# Refining a nanobody against ferredoxin III

The target is ferredoxin III, a bacterial iron–sulfur protein. The site is built mostly from loops, combining exposed backbone and hydrophobic side chains with basic residues and an acidic stretch.

Target sequence: MRVFTTRGGKEWIPRYVFSIDKDNCIGCGRCYKVCGRDVLSLVEQDEDNDEDIKPYMDIANPDNCIGCEACSRVCPKKCFTHMEVQA

Starting nanobody: QVQLVESGGGLVQPGGSLRLSCAASGIDSDDYYMGWYRQAPGKQRELVARSKGDILYRYADSVKGRFTISRDNDKSTVYLQMNSLKPEDTAVYYCNIRVLDDEHLTWEKSWGQGTQVTVSS

Structure prediction before any mutation:
Amino acid sequence: MRVFTTRGGKEWIPRYVFSIDKDNCIGCGRCYKVCGRDVLSLVEQDEDNDEDIKPYMDIANPDNCIGCEACSRVCPKKCFTHMEVQA
Amino acid sequence: QVQLVESGGGLVQPGGSLRLSCAASGIDSDDYYMGWYRQAPGKQRELVARSKGDILYRYADSVKGRFTISRDNDKSTVYLQMNSLKPEDTAVYYCNIRVLDDEHLTWEKSWGQGTQVTVSS
């Protein structure tokens, strides 16, 4: 298990993005803005009527995640699940 | 309230170009979905182009490579650059903006009145 420290020496354990509740997601993009590491991608569901947008956030590049959980903290719908890496 | 005014439509020959503008007022954020839709006589309104800021772009297959959606944040204006126009592009073009209501976490849609584009020889 990898353990990191703050500048002050306190230990913390990364919790990496595991899943997103796509049905609950409203596509606001706050998590995308705060992440900045190309982990997430905003996508749209296919609909017969293109006027009814169904956007959601998807995990595009999970290997870029550093486990900071910033995306979960800004999500107004609490769509994220994070997990520790089992080394 | 969001108000939208489209302009830039008109008559153009096949192969020509037009640039549509959508001036928006009443938006207090740069964080919104913006789009262009079109409706030809006797047909349902269809998506032409849609984006959310710089992080999502979607174009109808029939216009991909020919049309480009963009915006100017300083002017609160959304654009549709239409190149290589075809008679099939003849329609009324509508601007659409969706702004998030932070209180209810819902998207609120606003539509313009439309601008006519006619592609004819």
């Amino acid at each position: 298990m990898r353990v990191f420290t703050t500048r002050g020496g306190k230990e913390w354990i990364p919790r990496y993005v595991f899943s997103i509740d796509k049905d609950n997601c409203i596509g606001c993009g706050r998590c995308y803005k705060v992440c900045g590491r190309d982990v997430l991608s905003l996508v749209e569901q296919d609909e017969d009527n293109d006027e009814d947008i169904k956007p959601y956030m998807d995990i595009a590049n999970p290997d870029n995640c550093i486990g900071c959980e910033a995306c979960s903290r800004v999500c107004p719908k609490k769509c994220f699940t994070h997990m520790e890496v089992q080394a | 309230q969001v108000q939208l005014v489209e302009s830039g439509g008109g008559l153009v020959q096949p192969g020509g170009s037009l640039r549509l503008s959508c001036a928006a007022s009443g938006i207090d954020s740069d964080d919104y979905y913006m789009g262009w839709y079109r409706q030809a006589p006797g047909k349902q309104r269809e998506l032409v182009a849609r984006s959310k800021g710089d992080i999502l772009y979607r174009y109808a297959d029939s216009v991909k490579g020919r049309f480009t959606i963009s915006r100017d944040n300083d002017k609160s204006t959304v654009y549709l650059q239409m190149n290589s126009l075809k008679p099939e592009d003849t329609a009324v073009y509508y601007c659409n903006i969706r702004v998030l209501d932070d209180e209810h976490l819902t998207w609120e849609k606003s539509w313009g009145q439309g601008t006519q584009v006619t592609v004819s020889s």

Numbering is sequential along each chain and follows no antibody scheme. All structures and binding effects here are computed, not measured. Each step modifies the template, the best design so far, and is compared with it.

## Step 1: D31E and G53E

With D31E in CDR1 and G53E in CDR2, predicted binding is stronger. The binder's D31 only grazes target C28, whereas the longer E31 packs against target C28 and R30 and forms salt bridges with R30 and K33. Binder position 53, previously without steady contact, also pairs with target K33. Both carboxylates plausibly suit this basic helix, and both enter the template.

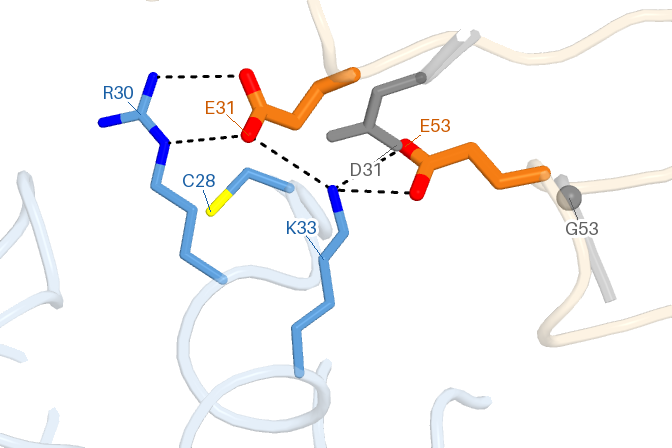
D31E and G53E near target C28, R30 and K33, with old side chains gray, new ones orange and target residues blue. Here and below, any dashes link polar atoms that lie close in one sampled model; the description keeps to bonds found in a majority of the models.

## Step 2: D28Y, K52L and L56Y

Combining D28Y in CDR1 with K52L and L56Y in CDR2 is predicted to improve binding. K52L gives up a backbone hydrogen bond to target C28 but removes a positive charge near target K33. The binder's Y56 keeps leucine's contacts with target L42 and E44, reaches P55 and hydrogen-bonds to E44. Binder position 28 makes no steady contact either way. Less repulsion and broader packing may both contribute, and all three substitutions are kept.

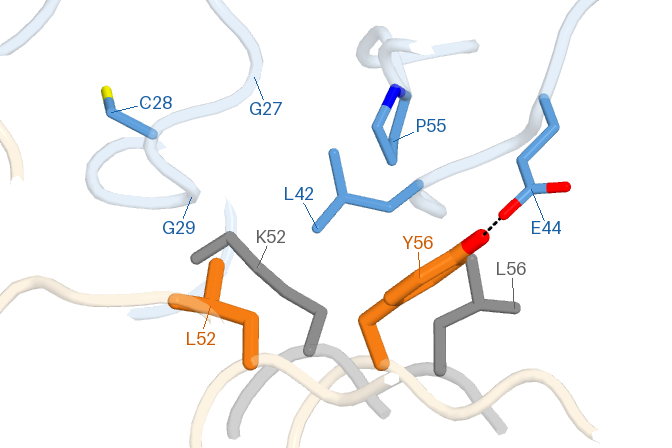
K52L and L56Y near target C28, L42, E44 and P55.

## Step 3: M34S and R98D

The pair M34S in CDR1 and R98D in CDR3 is computed to be favorable. The binder's R98 hydrogen-bonds to the backbone of target I53; D98 instead packs against target K54 and forms a salt bridge with it. Charge complementarity is a likely reason, although M34S could act indirectly from outside the interface. Both join the template.

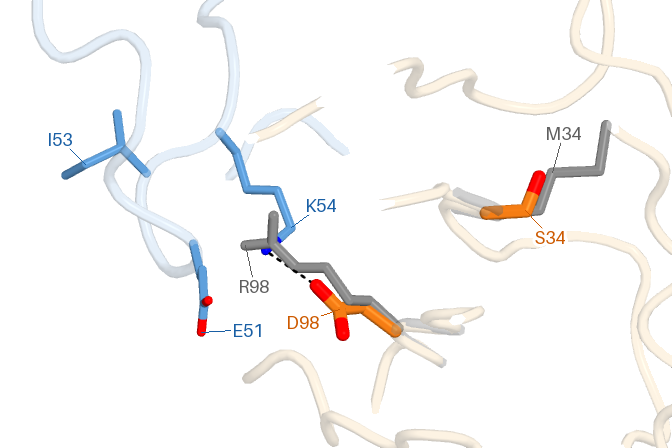
R98D and M34S with target E51, I53 and K54.

## Step 4: E31D and Y56P

Introducing E31D and Y56P gives a poorer predicted binder. The binder's D31 retains the salt bridge to target R30 and adds one to K33, but P56 loses tyrosine's packing against target L42, E44 and P55. That loss, or proline's constraint on CDR2, probably outweighs the gain. The template stands.

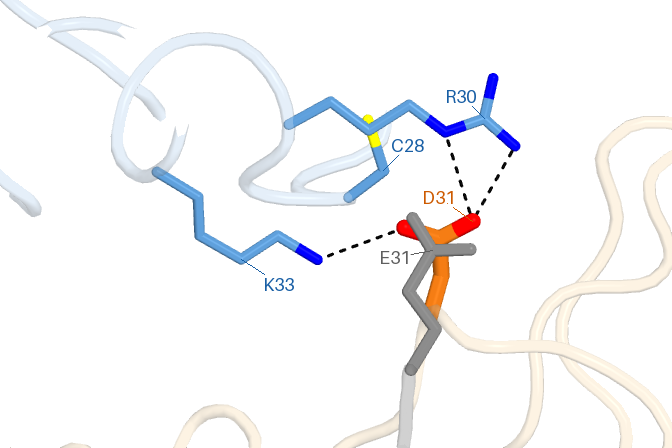
E31D with target C28, R30 and K33.

## Step 5: L52P and Y56F

After L52P and Y56F in CDR2, predicted binding is much weaker. The ring at binder position 56 stays on target L42 but trades E44 and P55 for Y32 and S41, while the proline packs against L42. A reshaped loop or the missing hydroxyl could be responsible. Neither substitution is kept.

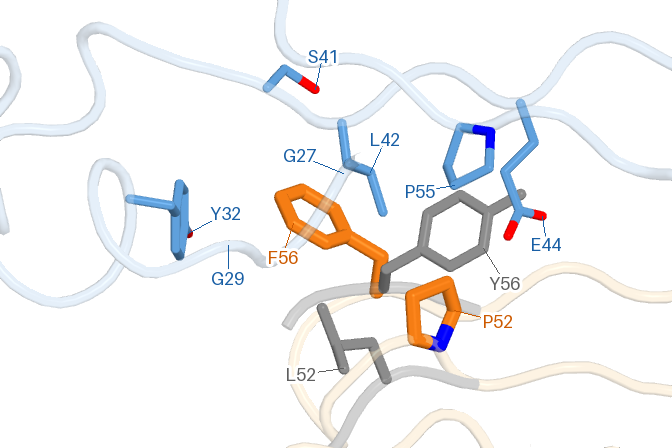
Y56F and L52P with target Y32, S41, L42, E44 and P55.

## Step 6: D102N and W107Y

The CDR3 substitutions D102N and W107Y leave predicted binding about the same. A hydrogen bond replaces the salt bridge to target R30. Tyrosine preserves tryptophan's backbone hydrogen bond to target I26 and its packing against K54. Similar chemistry appears to do similar work, and the template is unchanged.

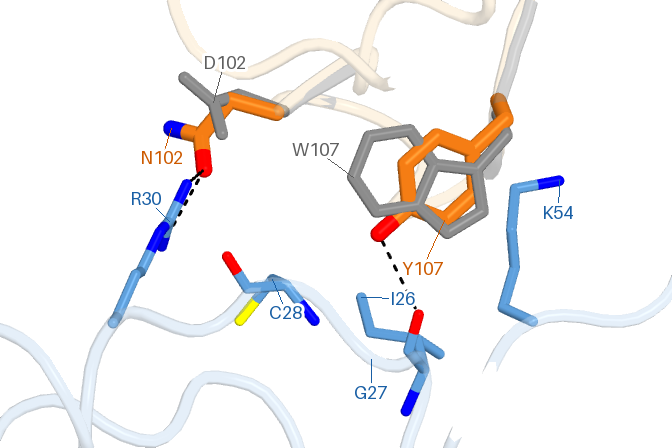
W107Y and D102N with target I26, C28, R30 and K54.

## Step 7: Y33G and L100I

For Y33G in CDR1 with L100I in CDR3, the predicted effect is strongly negative. The binder's Y33 hydrogen-bonds to the backbone of target G27 and packs against G27, K54 and P55; glycine does none of this. L100I also loosens contact with target I26. The pair probably leaves the interface underfilled and is discarded.

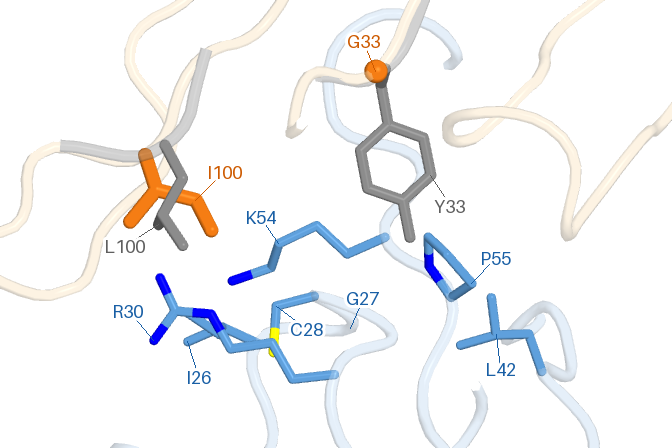
Y33G and L100I with target I26, G27, K54 and P55.

## Step 8: Y57G, L100W and D102F

Together, Y57G in CDR2 and L100W and D102F in CDR3 are predicted to impair binding greatly. Tryptophan still meets target I26, but phenylalanine only rests against target R30, with no salt bridge. Glycine loses a faint contact with target E44. Lost charge pairing or added bulk may explain the result. None is retained.

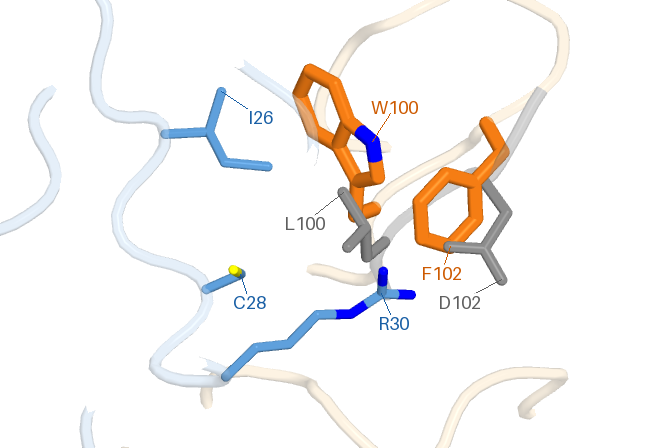
L100W and D102F with target I26, C28 and R30.

## Step 9: Y57T, R58G and H104Y

The predicted effect of Y57T and R58G in CDR2 with H104Y in CDR3 is roughly neutral. None of the new residues makes steady contact, and the salt bridge from binder R58 to target E44 disappears. That bridge seems dispensable in this combination. The template stays as it is.

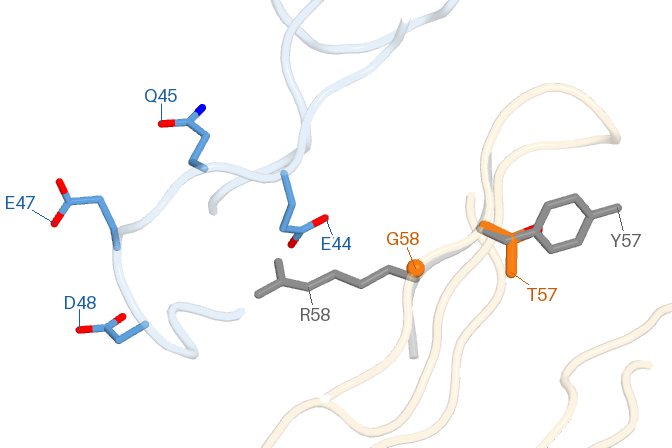
R58G and Y57T with target E44, Q45, E47 and D48.

## Step 10: D98E and W107H

With D98E and W107H, the design is a much poorer predicted binder. Glutamate keeps aspartate's charge yet loses the salt bridge to target K54, suggesting that geometry matters. The smaller histidine still hydrogen-bonds to target I26 but lacks tryptophan's packing against C28 and K54. Both substitutions are dropped.

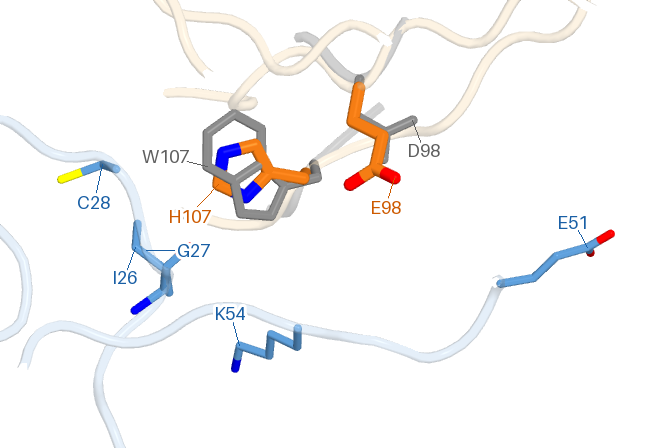
W107H and D98E with target I26, C28 and K54.

## Step 11: Y33L and Y56L

Making Y33L and Y56L together is computed to be highly unfavorable. The binder's L33 keeps only target P55 and has no hydroxyl to offer target G27. Binder L56 holds target L42 and E44 but loses P55, and the salt bridge to target K54 also goes. Leucine apparently lacks the reach of these rings, and the template keeps both tyrosines.

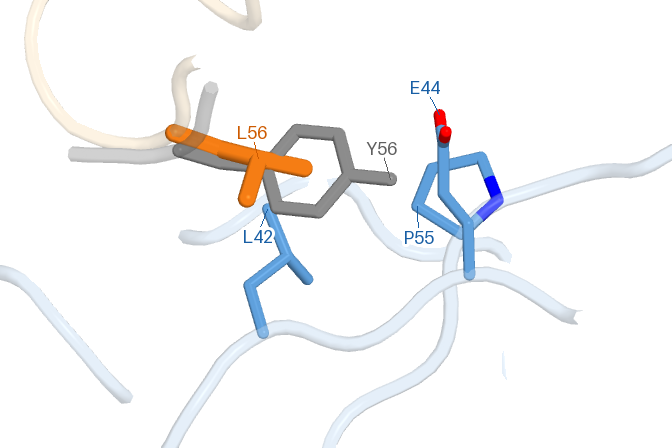
Y56L with target L42, E44 and P55.

## Step 12: Y56L and W107Y

Predicted binding is weaker with Y56L and W107Y. The leucine sits against target Y32 and L42, away from E44 and P55, while binder Y107 merely brushes target I26, G27 and C28. Since step 6 tolerates W107Y, Y56L is the likelier cause, though Y107 also fits more loosely here. Neither is adopted.

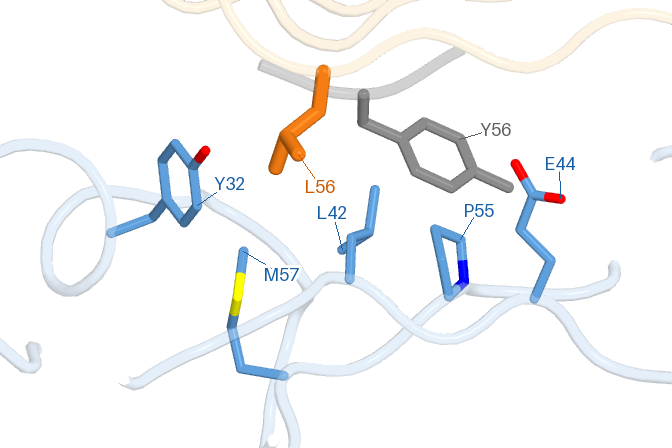
Y56L with target Y32, L42, E44 and P55.

## Step 13: Y33W, R58H and D98W

The combination of Y33W, R58H and D98W has a negative predicted effect. The binder's W33 preserves the hydrogen bond to target G27 and the packing against P55. However, D98W removes the salt bridge to target K54, and R58H the one to target E44. Given step 9, losing contact with K54 seems the costlier change. The template is retained.

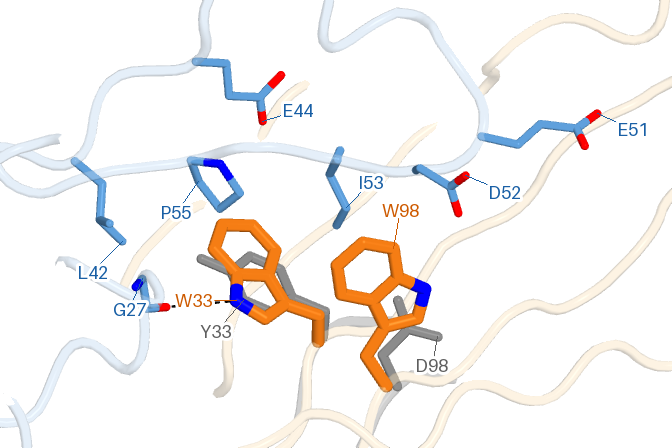
Y33W and D98W with target G27, L42, D52, I53 and P55.

## Step 14: E31D and Y33K

Pairing E31D with Y33K is predicted to impair binding severely. The aspartate pairs with target R30 and K33, but the new lysine only skims target I26, G27 and P55, and binder D98 loses target K54. A flexible cation is probably a poor replacement for a ring lying against a target lysine. The pair is set aside.

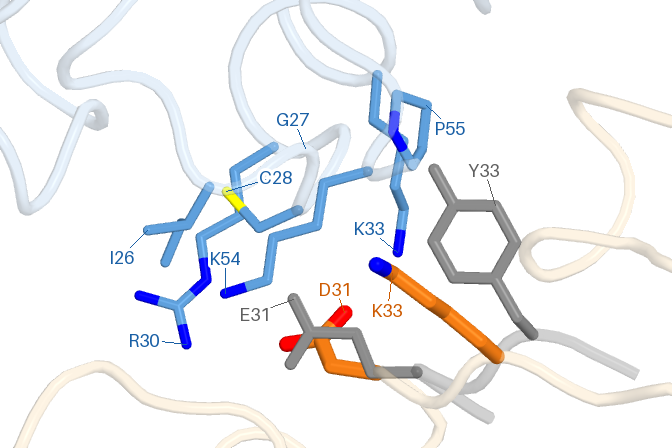
Y33K and E31D with target G27, R30, K33, K54 and P55.

## Step 15: L52E, L100N and L105Q

The substitutions L52E in CDR2 and L100N and L105Q in CDR3 yield a far poorer predicted binder. No reliable bound arrangement emerges, so new contacts cannot explain the result. In the template, which remains unchanged, L100 covers target I26 and L105 covers target P76 and K77. Polar replacements may forfeit this hydrophobic packing.

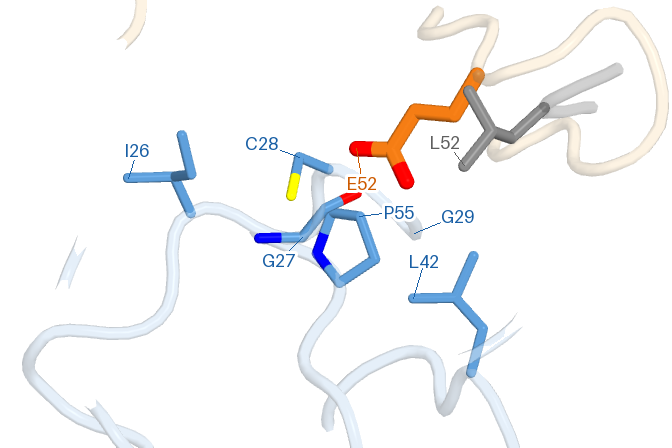
L52E with target G27, C28, G29 and L42.

## Step 16: Y33N and R58F

With Y33N and R58F, predicted binding is far weaker. The short asparagine loses target G27 and K54 and scarcely reaches P55, while phenylalanine gives up arginine's salt bridge to target E44. Binder L52 gains packing against target L42, E44 and P55, apparently too little to compensate. Neither substitution carries forward.

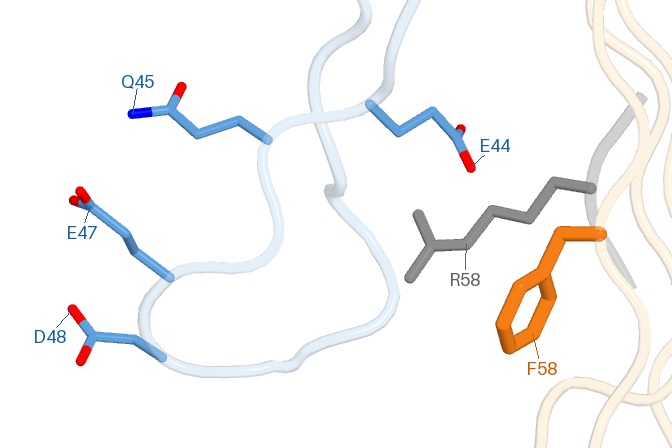
R58F with target E44, Q45, E47 and D48.

## Step 17: Y33Q and L52Y

Combining Y33Q with L52Y is computed to be strongly unfavorable. Glutamine makes only glancing contact with target G27. The new tyrosine reaches target P55, but the nanobody shifts, and its E53 and I55 stop packing against target K33. A ring at binder position 52 does not seem to replace one at 33, and the template stands.

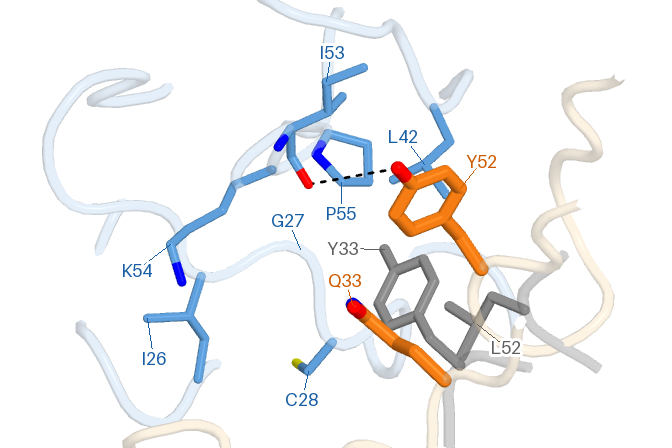
Y33Q and L52Y with target G27, L42, K54 and P55.

## What the target wants from a binder

The best design comes from step 3 and carries D28Y, D31E, M34S, K52L, G53E, L56Y and R98D. It is a far better predicted binder than the starting nanobody, with a confidently modelled interface.

Final nanobody: QVQLVESGGGLVQPGGSLRLSCAASGIYSDEYYSGWYRQAPGKQRELVARSLEDIYYRYADSVKGRFTISRDNDKSTVYLQMNSLKPEDTAVYYCNIDVLDDEHLTWEKSWGQGTQVTVSS

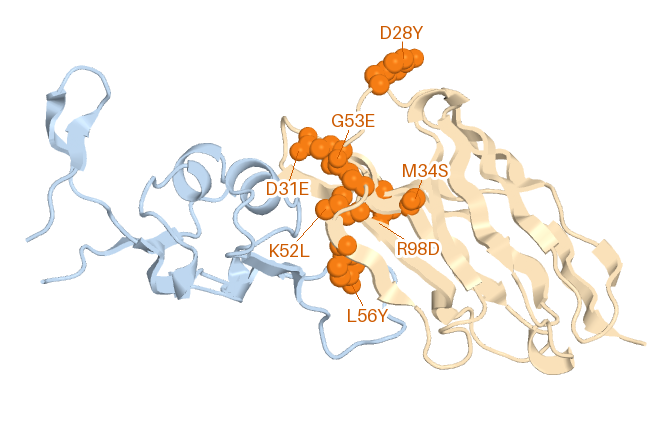
The final complex, with the target pale blue, the binder pale orange and side chains that differ from the start as orange spheres.

The predictions favor aromatic residues at binder positions 33, 56 and 107. Position 33 prefers a ring that can hydrogen-bond to target G27, as every design with a nonaromatic residue there fares much worse. Binder Y56 covers target L42, E44 and P55, and binder W107 engages the backbone of target I26. Leucines at binder positions 100 and 105 add hydrophobic packing.

They also favor acids facing the target's basic residues: binder E31 and D102 toward R30, E53 toward K33, and the short D98 toward K54. The charges at binder positions 58 and 102 appear negotiable.

The predictions argue against prolines at binder positions 52 and 56, polar replacements for the leucines, and changes that release target K54. Because substitutions are always tested in groups, these individual preferences remain inferences.